Design review of a nanobody against a Burkholderiales cupin

The starting design is a 116-residue nanobody that engages a cupin type-2 domain-containing protein from Burkholderiales through all three CDRs.

Target: MAQAHARPGEVVRLAPYGERLAEHRTTAILKAEQLELVRIVLPAGRGLPEHRAPGEITVLCLEGRIAFDTPAGRQVMQAGDLIHLPRQEPHALLALENASALVTLCIARTA

Starting design: EVKLVESGGGLVQPGGSLRLSCAASGSIDNYEYVGWYRQTPGKQRDLVADITNEDSTNYGDSVKGRFTISRDNTKNTVYLQMNSLKPEDTAVYYCYGKLFFGGRYWGQGTQVTVSS

Numbering is sequential along each chain, with no antibody scheme applied. All structures and effects are computed, and none comes from experiment.

In CDR3, F100 lies against the target's T26, T27, A28 and V38, while F101 sits among target V38, I40, L48, H51, V103 and L105. Binder L99 also touches that histidine. In CDR1, N30 rests on target L48 and E32 forms a salt bridge with target K31. In CDR2, N53 hydrogen bonds to target R25 and T26, E54 meets target A2 and Q3, and D55 pairs with target R25, which also lies near the like-charged framework residue R71.

Mutant 1. Versus the starting design, S27→W with N30→Y is predicted to bind better. Where serine only grazed target R46, tryptophan lies against R46 and G47. The tyrosine keeps target L48, adds T26, L42 and G47, and hydrogen bonds to the V41 backbone. Binder D29 also gains a salt bridge to target R46. Broader aromatic coverage plausibly helps, though the two substitutions share the credit. This becomes the working design.

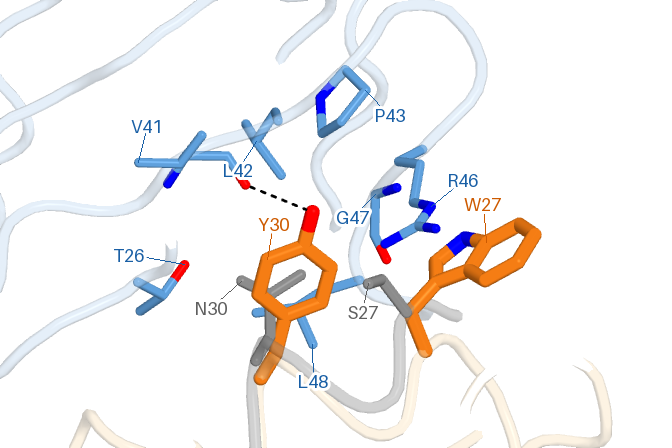
S27→W and N30→Y near target T26, V41, L42, R46, G47 and L48, with old side chains gray, new ones orange and target residues blue. Dashes in these pictures mark polar contacts in a single prediction; the text goes by what most predictions agree on, which may be fewer bonds.

Mutant 2. Per the model, N53→D probably leaves recognition of the target intact. Aspartate keeps the backbone hydrogen bond to target R25 and adds a salt bridge there, but gives up the bond to the T26 backbone. The exchange seems roughly even, and N53 stays.

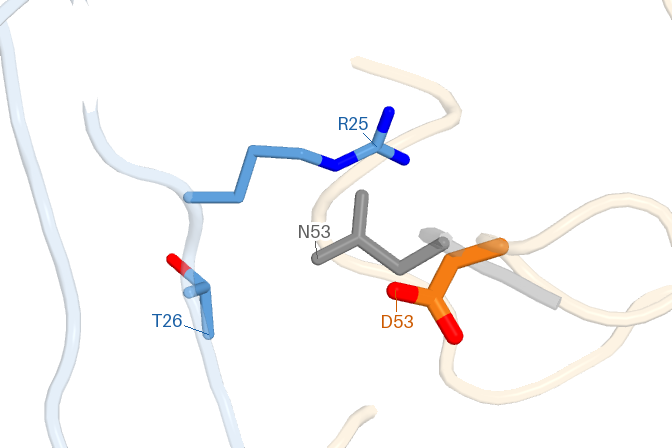
N53→D beside target R25 and T26.

Mutant 3. Where D29→Y and F100→S are made, predicted affinity drops steeply. Position 29 trades its salt bridge with target R46 for packing and a hydrogen bond at R25. Serine hardly reaches the target surface that phenylalanine covered at T26, T27 and V38, and binder Y30 loses its backbone bond. Removing the ring at 100 is a likely cost, but is not tested alone. Both are dropped.

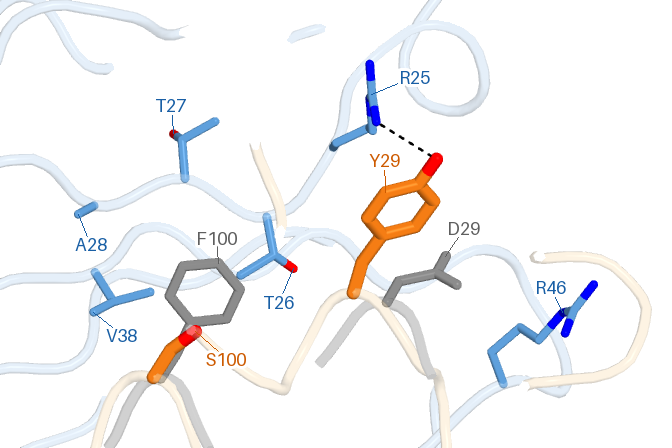
D29→Y and F100→S with target R25, T26, T27, V38 and R46.

Mutant 4. Modelled binding with Y30→R and D55→G worsens greatly. Arginine holds none of the tyrosine's contacts and the nanobody shifts, parting W27 from target G47 and L99 from target H51. Position 55 has no lasting contact before or after. This points toward position 30, where a positive charge may sit poorly near target R46. Neither is kept.

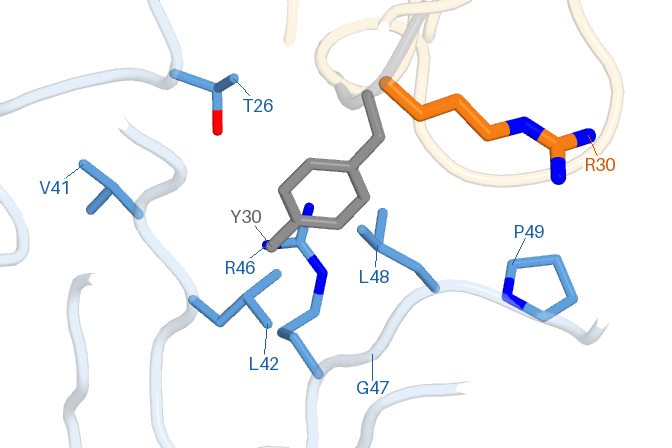
Y30→R with target T26, V41, L42, R46, G47 and L48.

Mutant 5. D29→R with F101→V appears inconsequential for predicted binding. Arginine forfeits the salt bridge to target R46 and brings its charge near target R25. Valine still touches target V38 and V103 but falls short of I40 and L48. Binder W27 picks up target P43 while leaving G47. The contacts do not explain why these losses cost so little. The working design stands.

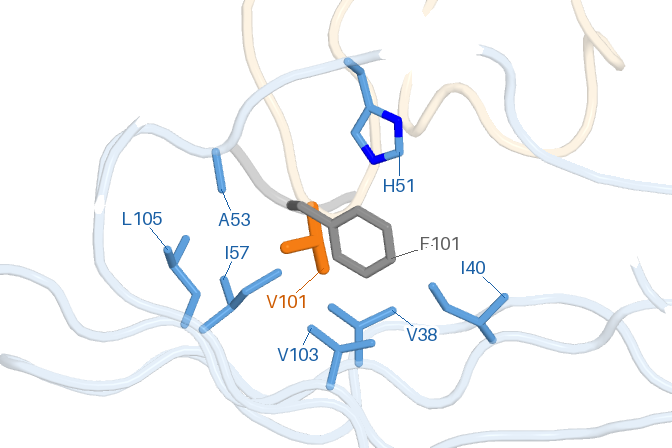
F101→V among target V38, I40, H51 and V103.

Mutant 6. Introduced into the working design, Y30→K with E54→K produces a large predicted loss in binding. The tyrosine had covered the patch around target L42 and L48, and the glutamate had touched target A2, but the mutant cannot be placed reliably enough to read new contacts. Added positive charge near target R25 and R46 is a possible cause. Both are discarded.

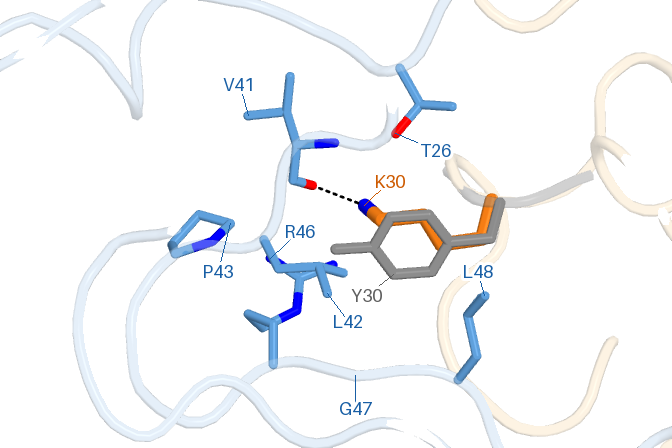
Y30→K with target T26, L42, R46 and L48.

Mutant 7. Versus the working design, the reversion Y30→N is predicted to bind about equally well. Asparagine touches target L48 and hydrogen bonds to T26, while the tyrosine's wider packing and binder D29's salt bridge disappear. A ring at 30 therefore seems dispensable, which hints that W27 supplies much of the first mutant's gain. Y30 is retained.

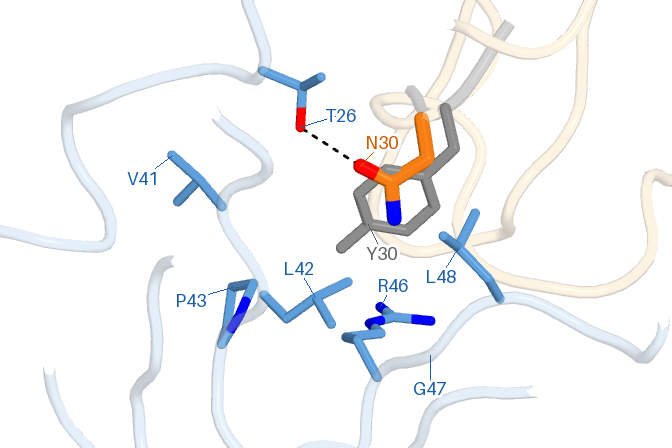
Y30→N near target T26, V41, L42 and L48.

Mutant 8. Per the model, F101→I with Y105→R probably leaves recognition unchanged. Isoleucine keeps target V38 and V103, and exchanges I40 and L48 for L105. Position 105 only brushes target H51 with either side chain. As with valine, the hydrophobic pocket around 101 seems to accept a smaller occupant. Neither substitution is adopted.

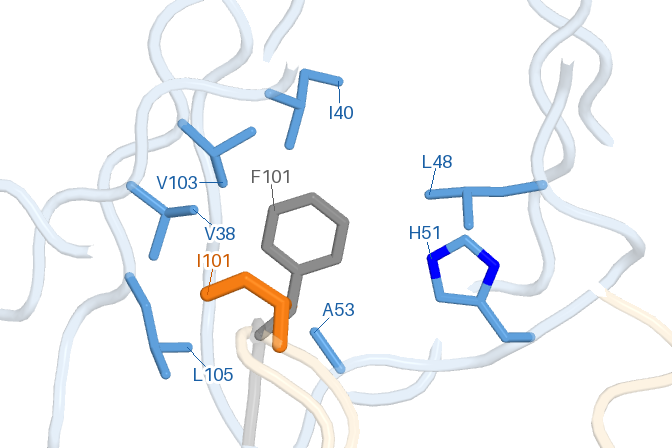
F101→I among target V38, I40, L48, V103 and L105.

Mutant 9. Where F101→Y is made, this binder's predicted affinity climbs. The ring keeps target I40, L48 and V103, leaves V38, and gains H51, A53 and I57. It also hydrogen bonds to target H51 and H91. The added hydroxyl probably suits a pocket that combines hydrophobic walls with polar histidines. Y101 joins the working design.

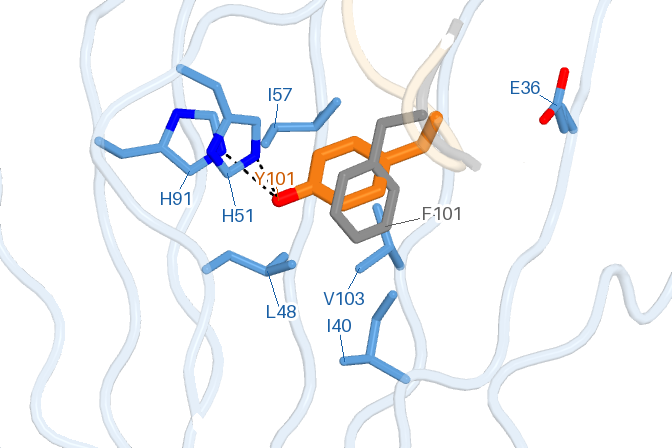
F101→Y among target I40, L48, H51, I57, H91 and V103.

Mutant 10. Computed binding with G102→V and G103→W worsens sharply. Valine meets target H51 and tryptophan lies against target P54 and Q88. However, the backbone-to-backbone hydrogen bond from 103 to target R52 is gone, and binder L99 leaves target H51. This much bulk may distort the loop. Both glycines stay.

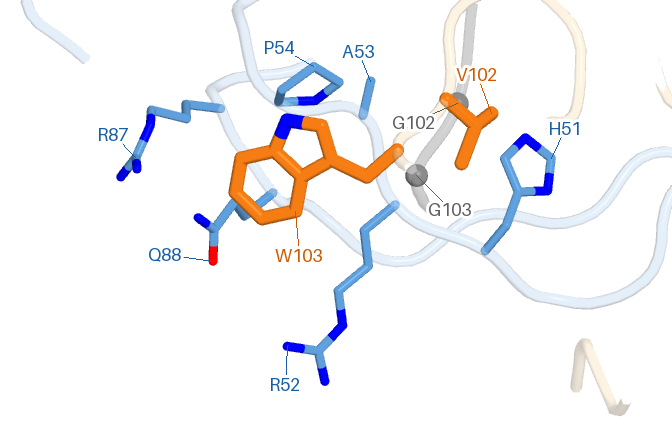
G102→V and G103→W beside target H51, R52, P54 and Q88.

Mutant 11. Y101→G appears to make little difference to predicted binding. All of the tyrosine's packing and both histidine bonds vanish, replaced by a backbone hydrogen bond to target E36, while binder F100 gains target A28. The contacts do not account for this tolerance, which cautions against calling the pocket essential. Y101 remains.

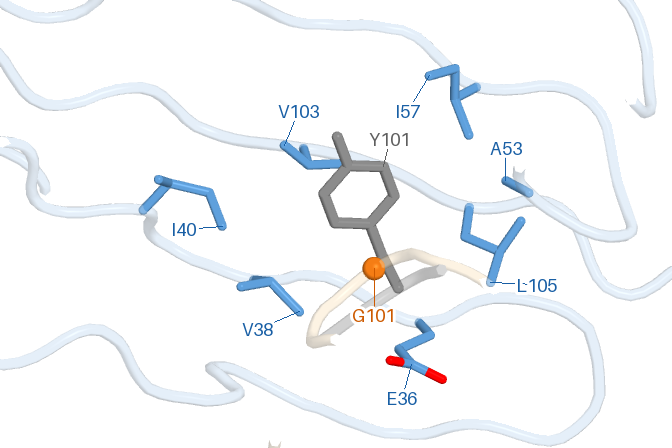
Y101→G with target E36, I40, A53, I57 and V103.

Mutant 12. Introduced into the working design, Y30→H with Y101→H produces a predicted loss in binding. H30 touches target L42 and L48 and hydrogen bonds to T26, but loses V41 and R46. H101 keeps its bond to target H51, but not to H91, and lets go of I40, L48, A53 and I57. Each position tolerates a smaller residue alone, so the cost may come from weakening both together or from histidine itself. Both tyrosines stay.

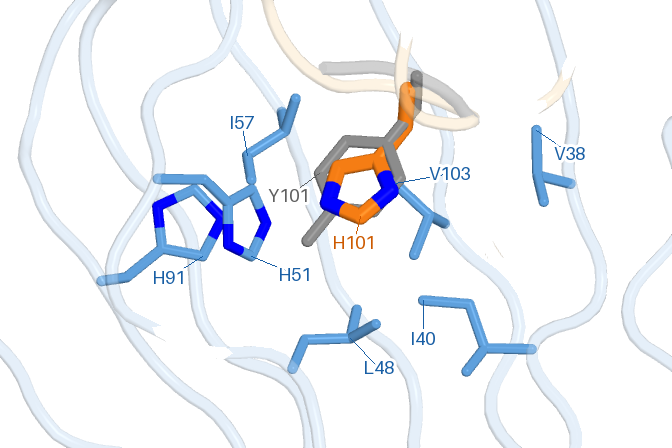
Y101→H among target V38, I40, H51, H91 and V103.

Mutant 13. Versus the working design, E32→F with E54→D is predicted to bind worse. Phenylalanine makes no lasting contact, whereas E32 paired with target K31 despite the nearby negative charge of target E36. Position 54 moves from skimming target R25 and T27 to touching A2. The lost salt bridge is the likelier cause, though it is not isolated. Neither is carried forward.

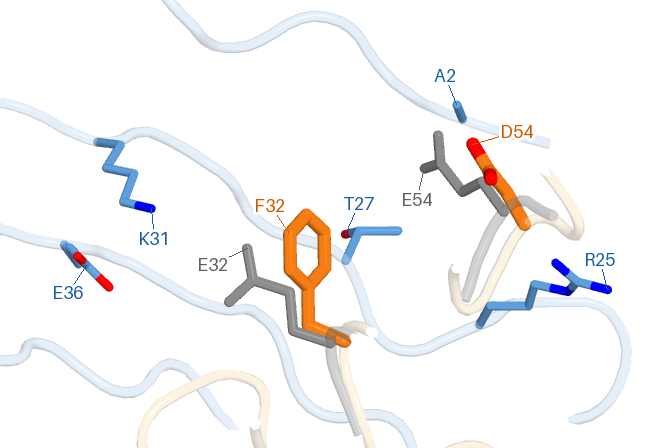
E32→F and E54→D with target A2, R25, T27, K31 and E36.

Mutant 14. Per the model, D29→F probably leaves recognition about as it was. The salt bridge to target R46 gives way to a ring against R25, and binder Y30 loses its bond to the target V41 backbone. Tolerance of a ring here strengthens the suspicion that F100→S drove the loss in mutant 3. D29 is kept.

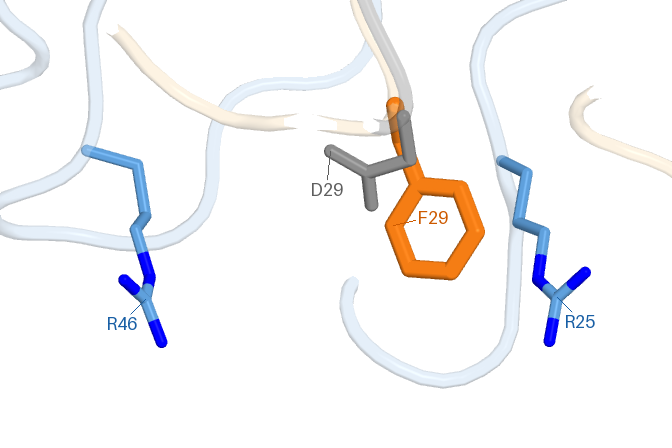
D29→F with target R25 and R46.

Mutant 15. Where G102→A and G103→D are made, predicted affinity rises. Alanine settles against target H51, which glycine did not engage. Aspartate preserves the backbone-to-backbone bond with target R52, adds packing against R52 and A53, and hydrogen bonds to Q88. Unlike valine and tryptophan, these modest side chains seem to add contact without displacing the loop. Both enter the working design, their separate contributions unknown.

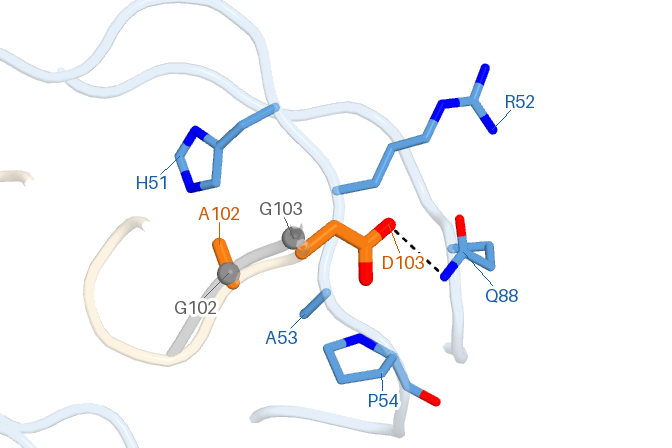
G102→A and G103→D beside target H51, R52, A53 and Q88.

Mutant 16. Predicted binding with N53→Q holds. The longer amide keeps the hydrogen bond to the target T26 backbone and adds packing and a backbone bond at R25, with no evident benefit. N53 stays.

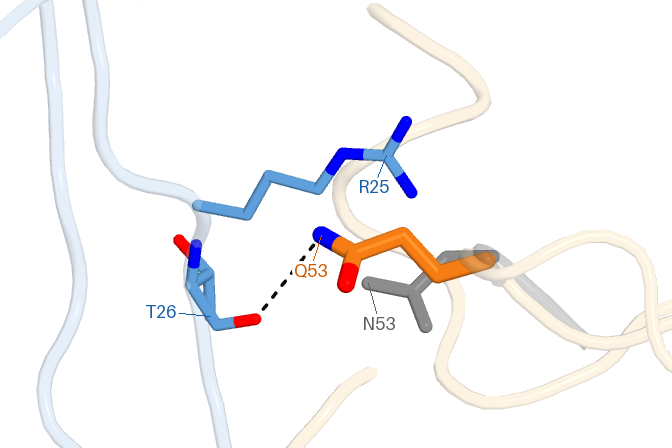
N53→Q beside target R25 and T26.

The best design overall is mutant 15, carrying S27→W, N30→Y, F101→Y, G102→A and G103→D. It is predicted to bind far better than the start, with a confidently modelled interface.

Final design: EVKLVESGGGLVQPGGSLRLSCAASGWIDYYEYVGWYRQTPGKQRDLVADITNEDSTNYGDSVKGRFTISRDNTKNTVYLQMNSLKPEDTAVYYCYGKLFYADRYWGQGTQVTVSS

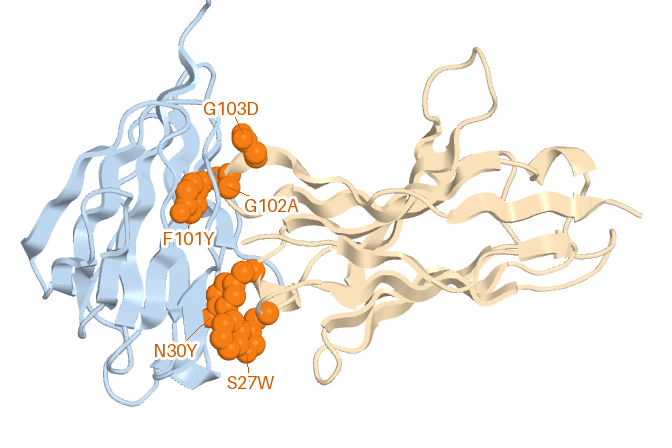
The whole final complex, with the target pale blue, the binder pale orange and side chains that differ from the start as orange spheres.

Against this target, the predictions favor aromatic coverage from CDR1 and CDR3. In CDR1, that means tryptophan at 27 against target R46 and G47, and tyrosine at 30 over L42 and L48, although asparagine does about as well. In CDR3, they favor keeping F100 over target T26, T27 and V38. Tyrosine at 101, which reaches target H51 and H91, beats phenylalanine, with the caveat that glycine roughly matches it. Beyond the rings, they favor alanine at 102 with aspartate at 103, preserving the backbone bond to target R52, and an acid at 32 facing target K31. Binder positions 29 and 53 tolerate varied side chains.

The predictions disfavor positive charge at 30, serine at 100, a bulky pair at 102 and 103, histidines at both 30 and 101, and phenylalanine at 32. Each of these warnings comes from a double mutant, so it is firmer for the pair tested than for either substitution alone.